Shaping an antibody Fv against YgiN

Our target is the quinol monooxygenase YgiN from Fodinibius, with this sequence: MKNSDLVIMTTAEAKPGKQKTVQQALRDVAKAARSQSGCIEYNVFRSAENPAVTVNFERWGSKEERDTFLASEDVKKFASAVSDGFVESPQPVSYEILEEA

Our binder is an antibody Fv, and it starts out like this: VH: QVQLVQSGAEVKKPGASVKVSCKASGYTDKYPQDNWVRQAPGQGLEWMGWIKPNNGDTNYAQKVQGRVTMTADTSTSTAYMDLRSLRSDDTAVYYCARRIRDEDHPGKYVWGQGTTVTVSS VL: DIVMTQTPLSLSVTPGQPASISCKSSQSLSKSGGNLFLYWYLQKPGQPPQLLIYKVSERFSGVPDRFSGSGSGTDFTLKISRVEAEDVGIYYCMQDLGGPLTFGQGTKVEIK

This is the structural model for those sequences.
Amino acid sequence: MKNSDLVIMTTAEAKPGKQKTVQQALRDVAKAARSQSGCIEYNVFRSAENPAVTVNFERWGSKEERDTFLASEDVKKFASAVSDGFVESPQPVSYEILEEA
Amino acid sequence: QVQLVQSGAEVKKPGASVKVSCKASGYTDKYPQDNWVRQAPGQGLEWMGWIKPNNGDTNYAQKVQGRVTMTADTSTSTAYMDLRSLRSDDTAVYYCARRIRDEDHPGKYVWGQGTTVTVSS
Amino acid sequence: DIVMTQTPLSLSVTPGQPASISCKSSQSLSKSGGNLFLYWYLQKPGQPPQLLIYKVSERFSGVPDRFSGSGSGTDFTLKISRVEAEDVGIYYCMQDLGGPLTFGQGTKVEIK
Repeated sequence: MKNSDLVIMTTAEAKPGKQKTVQQALRDVAKAARSQSGCIEYNVFRSAENPAVTVNFERWGSKEERDTFLASEDVKKFASAVSDGFVESPQPVSYEILEEA
Repeated sequence: QVQLVQSGAEVKKPGASVKVSCKASGYTDKYPQDNWVRQAPGQGLEWMGWIKPNNGDTNYAQKVQGRVTMTADTSTSTAYMDLRSLRSDDTAVYYCARRIRDEDHPGKYVWGQGTTVTVSS
Repeated sequence: DIVMTQTPLSLSVTPGQPASISCKSSQSLSKSGGNLFLYWYLQKPGQPPQLLIYKVSERFSGVPDRFSGSGSGTDFTLKISRVEAEDVGIYYCMQDLGGPLTFGQGTKVEIK
């Protein structure tokens, strides 16, 4: 395989009244992800037009490394902190790199 | 294949600092990760931390947290480990180890030759 | 941190006889996709560690087939079917789940 990096983007929308809680949890889990050796990038963006909407950009060295992080205590803490805080369950979407500098 | 060449042996007094270098050559990794592992005489391997040179992210072992700084210079493909406030029990061989990003062999590492640091009064 | 515990810490083996080294982790190393994060290294005198086994049981290139690894969850084993003089050194298991790397204490293998 020419490029083995796993690229994931996840769009999420916080329920009314849950923005602050969800966004803090997203900051915490992003920091935890970046402490993983397999994590190349993990950034969280908030929509300028609708602050309830966020996008996570993830880049990992492999699916296995991301799966290990997803099973970690840090992700369990994240899941608990955002419990019932999203309008609907966020769905991660895989991407292939088309062009990069 | 990537090769890691470390700086030469150091003799230091307690309270001083040491900075060990690790230069990578041959294979160029787009997103390198460099680990530092030490081994005291007659003892096992002890992980000290890693650095991701491209963005400067680090993760330090709790035992050396506060005394270690890991840096990297991507223009020279060189990683550095700076250990401060040296004590006699910091006497060890210090290894750098670069994680190889290979889908078929996740977690494979290439090791430098080691740098002996002796801390004595 | 995940604690890796090796037993025994020392082995004295008659040439040609088998050797077995146990490694136990304080947390399961089994995740989706299997046991991909357990490694065995040999450190010969005066040398840096060299990879023997990755993914629990896969031999690295050039490693003789007398070396085999097995295990899952928290219990892992390295076996040497017939120990030779060149196998002398200290064997370490290592985990790499993405946090701090941790090593077993090492098992020194010597020839009687």

Binder residues carry H: for the heavy chain or L: for the light, numbered sequentially along each chain rather than by an antibody scheme. Residues without a prefix belong to the target. Every structure and binding outcome here is computed; none is measured.

The site centers on a target loop, Q36 to C39, between a helix ending at S35 and a strand carrying I40. The heavy chain covers this stretch, with H:K52 and H:N59 hydrogen bonding to its backbone. Alongside lies an acidic helix bearing E64, E65, D67 and T68, met mostly by the light chain. Each round alters the best design so far, which we call the reference.

We begin with Y to K at position H:31 and D to E at position H:57. The tyrosine, in CDR-H1, lies against I40 and R59 and hydrogen bonds to R59, while the aspartate only grazes R34. The variant scores far below the starting design, which remains the reference. No reliable pose emerges. Trading an aromatic ring for a positive charge beside R59 is a plausible cause, but we cannot separate the two substitutions.

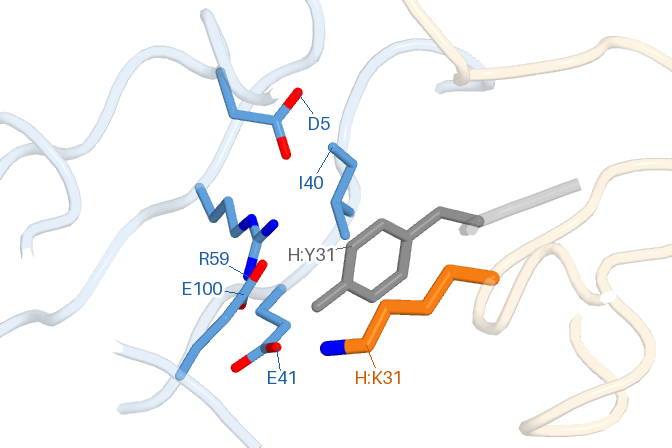
Y to K at position H:31, with the old side chain gray, the new one orange, and target residues including I40 and R59 blue. In every panel, a dashed line is a polar contact in that particular model; the text goes by what most predictions agree on, which may be fewer bonds.

Round two is Q to V at position H:33, where the glutamine rests against S37. This scores above the reference and takes its place. Valine keeps the S37 contact, while L:N35 gains a hydrogen bond to the backbone of E64 and L:F37 loses touch with that residue. Perhaps a compact side chain lets the target loop settle more comfortably.

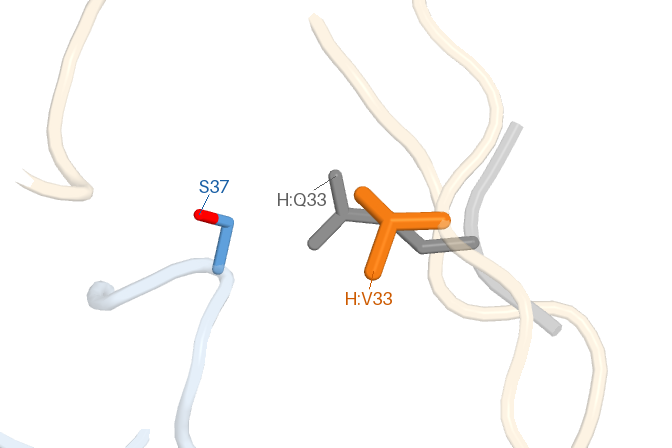
Q to V at position H:33, beside S37.

Next come D to N at position H:57 and G to I at position L:99. The aspartate brushes R34, and the glycine, in CDR-L3, brushes S35 and Q36. Together they score far below the reference, and the binder cannot be placed with confidence. Isoleucine may crowd the loop, although H:D57 has now been replaced in both rounds that lack a pose.

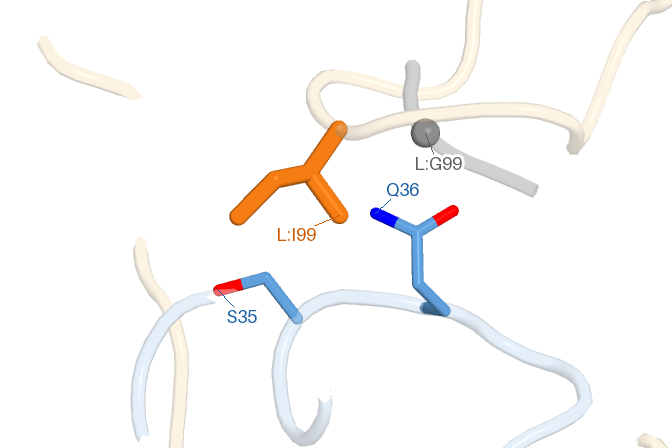
G to I at position L:99, near S35 and Q36.

Round four pairs G to H at position L:34 with L to M at position L:97. The glycine, in CDR-L1, has no lasting contact, and the leucine, in CDR-L3, sits on T68. The pair scores above the reference, so both are carried forward. Histidine lies against E64 and D67 and hydrogen bonds to D67, while methionine stays on T68. Nearby, L:S32 meets D67, and L:L36 and L:F37 take over from L:N35 at E64. Broader coverage of the helix probably helps, though neither substitution can claim the gain alone.

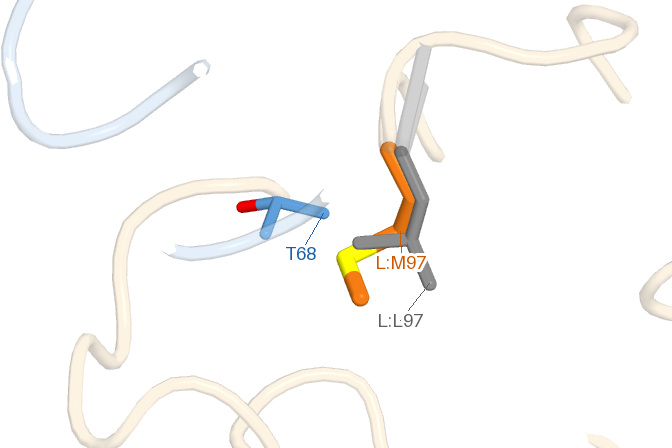
L to M at position L:97, beside T68.

Now consider K to W at position L:31 with G to N at position L:98. The lysine just reaches A71, and the glycine's backbone hydrogen bonds to the backbone of S37. The result scores far below the reference, with no dependable pose to inspect. One possibility is that such a close approach between backbones leaves no room for a side chain at L:98.

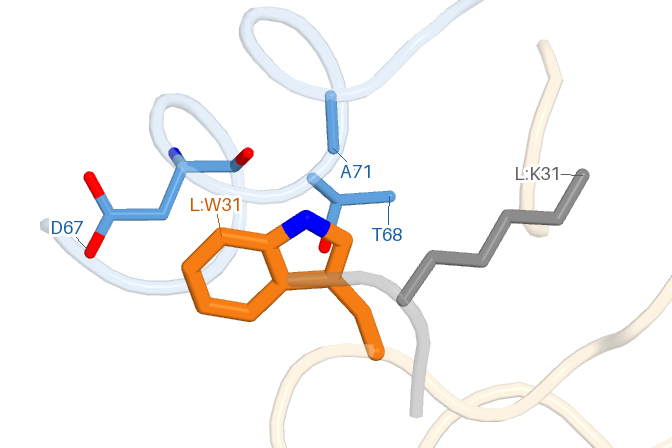
K to W at position L:31, with D67, T68 and A71.

Round six changes S to L at position L:32, where the serine touches D67. Leucine scores below the reference. Yet it keeps D67 and adds A71, which L:K31 now contacts too. The contacts don't explain the loss.

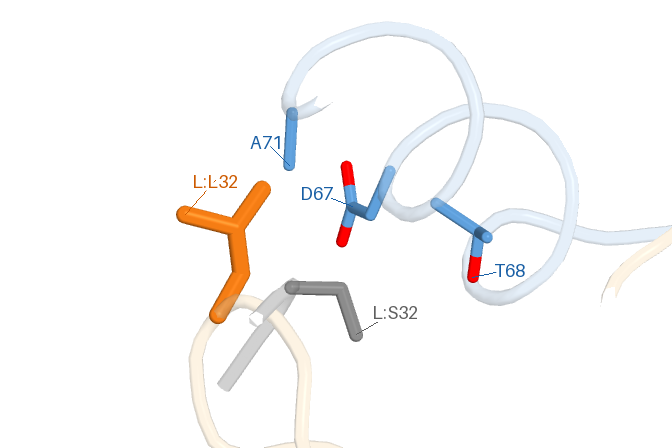
S to L at position L:32, with D67, T68 and A71.

In round seven we have N to H at position H:55, which grazes I40 from CDR-H2, and M to L at position L:97, which rests on T68. This variant scores below the reference. Histidine hydrogen bonds to the backbone of I40 and touches E41, leucine keeps T68, and H:K30 and H:E103 pick up A101 and K2, respectively. Flexible methionine may fit T68 better, or the histidine may carry a cost we cannot see.

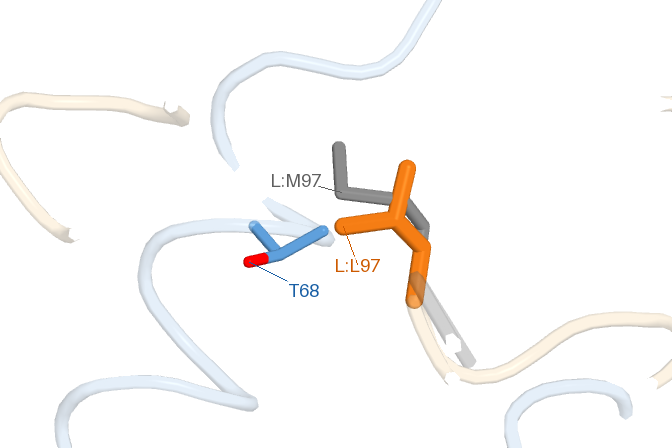
M to L at position L:97, beside T68.

Round eight combines M to L at position L:97 with G to F at position L:98, altering the residue on T68 and the one bonded to the S37 backbone. It scores far below the reference. Both new side chains lie on T68, but the bond to S37 is gone. H:W50 also loses Q36, and H:R101 loses a salt bridge to E65. The bulky ring probably disturbs how the target loop is seated.

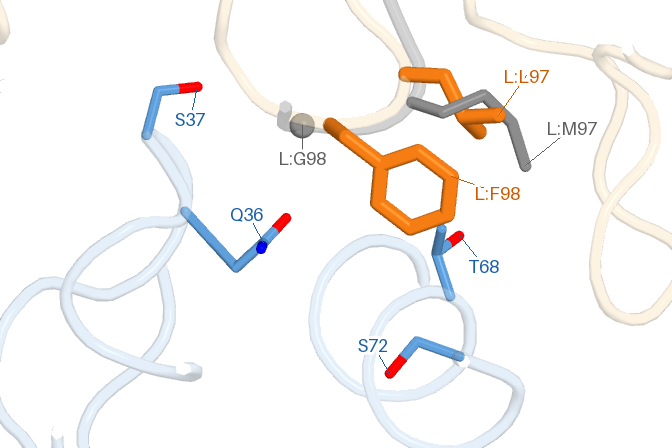
G to F at position L:98 and M to L at position L:97, with Q36, S37, T68 and S72.

We turn to R to G at position H:99 and G to A at position L:98. The arginine, in CDR-H3, hydrogen bonds to S37 and forms a salt bridge with E65; the glycine makes its backbone bond to S37. Here the design scores far below the reference. The new glycine holds no stable contact, and the alanine merely skims Q36. H:K108 pairs with E65 and H:Y31 meets D5, while H:K30 loses its salt bridge to E100. Giving up the bonds to S37 is a likely cost, and either substitution could contribute.

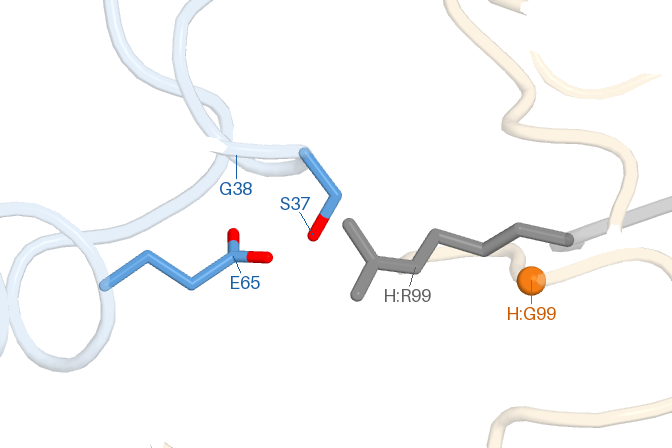
R to G at position H:99, with S37, G38 and E65.

Round ten brings R to F at position H:99, the partner of S37 and E65, and F to Q at position L:37, which leans on E64. The combination scores below the reference. Phenylalanine touches E65 but cannot pair with its charge, and glutamine hydrogen bonds to E64. Among other shifts, L:K55 gains a salt bridge to E64, while H:Y31 loses R59 and H:N59 loses S35. The new polar contacts apparently do not repay what is lost.

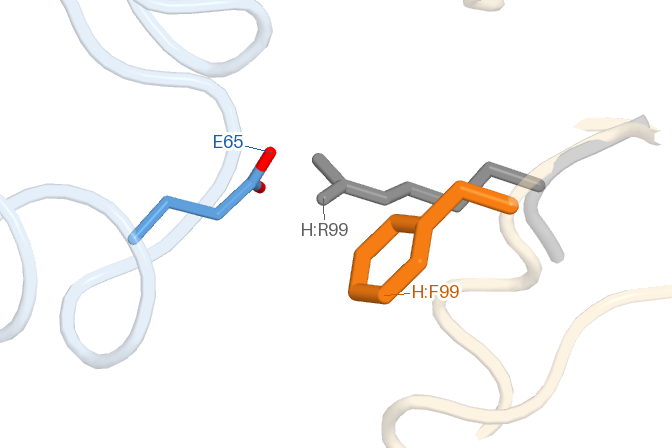
R to F at position H:99, near E65, with the old binder overlaid on the new pose.

Then we try K to W at position L:31, at the fringe of A71, with M to H at position L:97, on T68. This scores below the reference. Tryptophan lies against A71 and hydrogen bonds to its backbone, but histidine hardly reaches T68 or Q36. The contacts of H:Y31 with R59, H:N59 with S35 and L:S32 with D67 also go. Looser packing at T68 may outweigh the gain at the edge, though the tryptophan could itself be a burden.

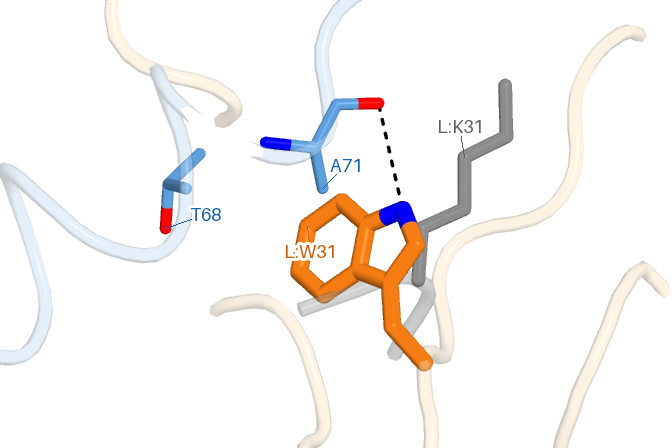
K to W at position L:31, with T68 and A71.

Round twelve is F to Y at position L:37, adding a hydroxyl to the ring that rests on E64. Tyrosine scores below the reference. It hydrogen bonds to T68 and the backbone of E64, and its packing moves from E64 to T68. A polar group must shed water to enter an interface, and these bonds may not cover that cost.

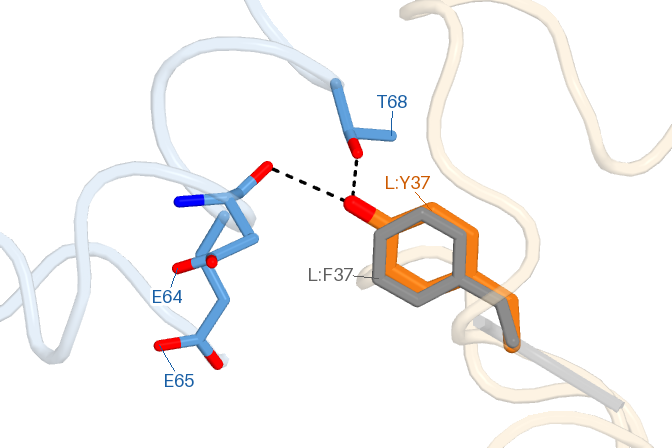
F to Y at position L:37, with E64, E65 and T68.

What about S to Y at position L:32, the serine against D67? It scores below the reference. The tyrosine contacts A71 and bonds to its backbone, but L:H34 loses both its packing and its hydrogen bond at D67. Taken with the earlier leucine, this suggests that a small residue suits L:32 better than a larger one reaching for A71.

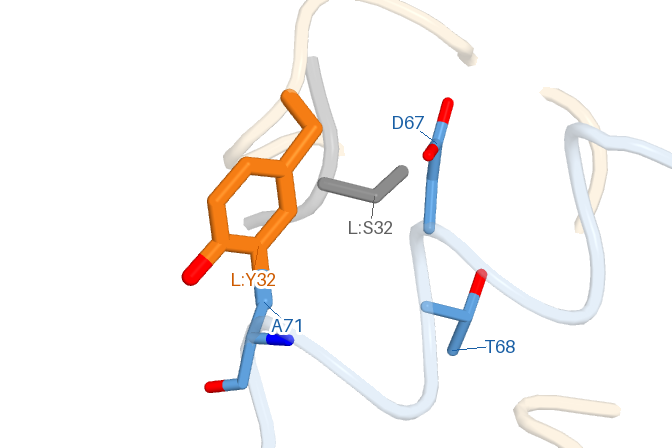
S to Y at position L:32, with D67, T68 and A71.

Round fourteen makes R to H at position H:99 and L to Y at position L:36. The arginine engages S37 and E65, and the leucine sits against E64. The variant scores far below the reference. Histidine scarcely meets E65, tyrosine finds no regular partner, and L:S32, L:H34 and H:N59 each lose a contact. Shorter and mostly uncharged, histidine is probably a poor stand-in for arginine, and the tyrosine may also unsettle CDR-L1.

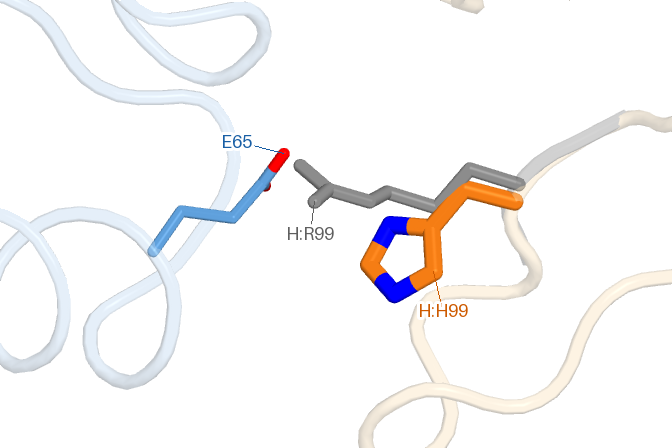
R to H at position H:99, near E65, with the old binder overlaid on the new pose.

Next are N to Y at position H:54 and P to K at position L:100. Neither old residue has a consistent contact with the target. This design scores above the reference and replaces it, with both substitutions kept. The tyrosine now lies on I40, while the lysine makes no lasting contact. An aromatic ring covering a hydrophobic side chain is an appealing explanation, but removing proline could also help by changing the shape or flexibility of CDR-L3.

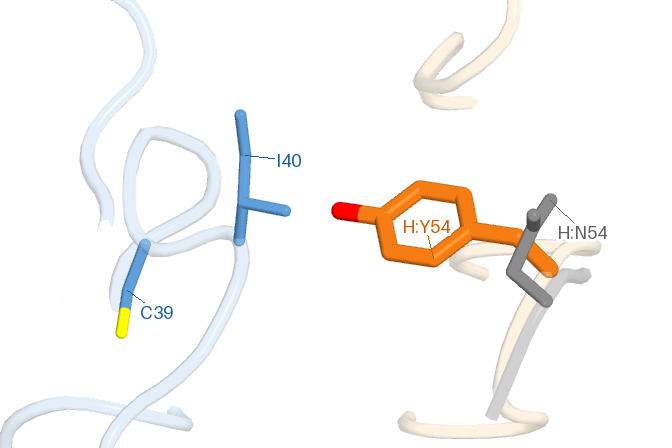
N to Y at position H:54, with C39 and I40.

Round sixteen tests F to R at position L:37, the ring beside E64. Arginine scores far below the reference. It still touches E64 but forms no salt bridge, while L:L36 loses E64 and L:S32 loses T68. Since glutamine and tyrosine also appear in losing variants, this position seems to prefer a nonpolar ring despite its acidic surroundings.

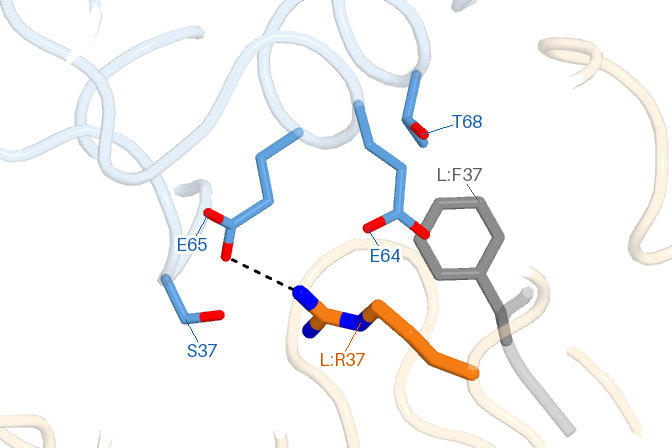
F to R at position L:37, with S37, E64, E65 and T68.

Now take W to Y at position H:50, where the CDR-H2 tryptophan spans S35, Q36 and S37. The substitution scores far below the reference. Tyrosine hydrogen bonds to the backbones of S35 and S37 but packs only against S37. H:R99 gains a bond to the S37 backbone, and H:R101 switches its salt bridge from E65 to D5. The broad tryptophan surface appears to be worth more than the added hydrogen bonds.

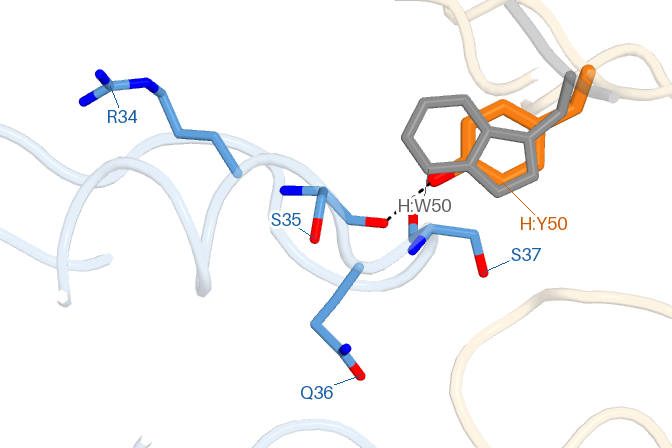
W to Y at position H:50, with R34, S35, Q36 and S37.

Round eighteen is K to V at position L:31, where the lysine grazes A71. It scores about level with the reference, which stays as it is. Valine picks up D67 while L:S32 lets go of T68, possibly an even trade.

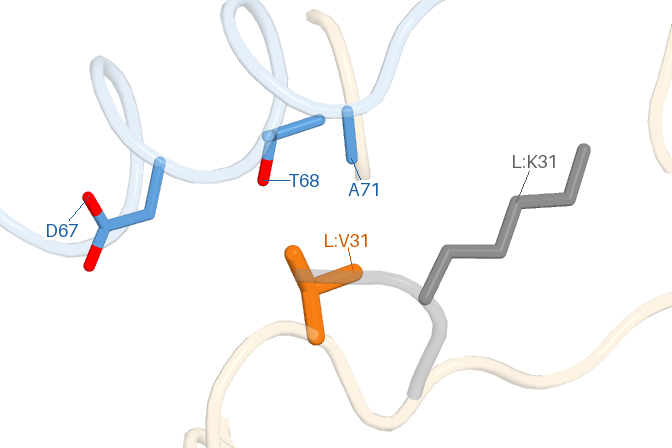
K to V at position L:31, with D67, T68 and A71.

The best design overall is therefore the one from round fifteen: VH: QVQLVQSGAEVKKPGASVKVSCKASGYTDKYPVDNWVRQAPGQGLEWMGWIKPYNGDTNYAQKVQGRVTMTADTSTSTAYMDLRSLRSDDTAVYYCARRIRDEDHPGKYVWGQGTTVTVSS VL: DIVMTQTPLSLSVTPGQPASISCKSSQSLSKSGHNLFLYWYLQKPGQPPQLLIYKVSERFSGVPDRFSGSGSGTDFTLKISRVEAEDVGIYYCMQDMGGKLTFGQGTKVEIK

It carries H:V33, H:Y54, L:H34, L:M97 and L:K100, scores far above the starting design, and has a confidently predicted interface.

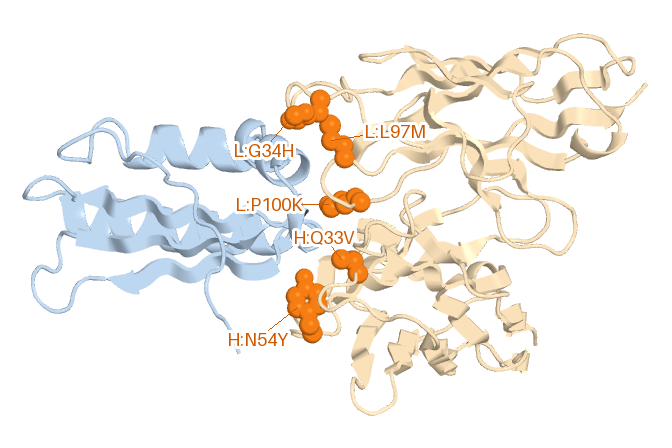
The whole final complex, with the target pale blue, the binder pale orange, and side chains that differ from the start as orange spheres.

So what does this target want? Around S35 to S37, the predictions favor a close fit: broad tryptophan at H:50, compact valine at H:33, and glycine at L:98 bonding backbone to backbone, although that glycine is only ever replaced alongside another residue. H:K52 and H:N59, both untested, supply further bonds to the target backbone. At I40, the best model places aromatic rings from H:Y31 and H:Y54.

Along the acidic helix, the predictions favor positive charge at E65, supplied by H:R99 and H:R101, but nonpolar packing at E64, from L:F37 and probably L:L36. They also favor a small serine at L:32 and, on the evidence of paired substitutions, histidine at L:34 for D67 and methionine at L:97 for T68. They argue against adding side chains at L:98 and perhaps L:99, enlarging L:32, making L:37 polar, or giving up the arginine at H:99. Above all, they discourage trading established packing for extra hydrogen bonds or for contacts at the edge of the site.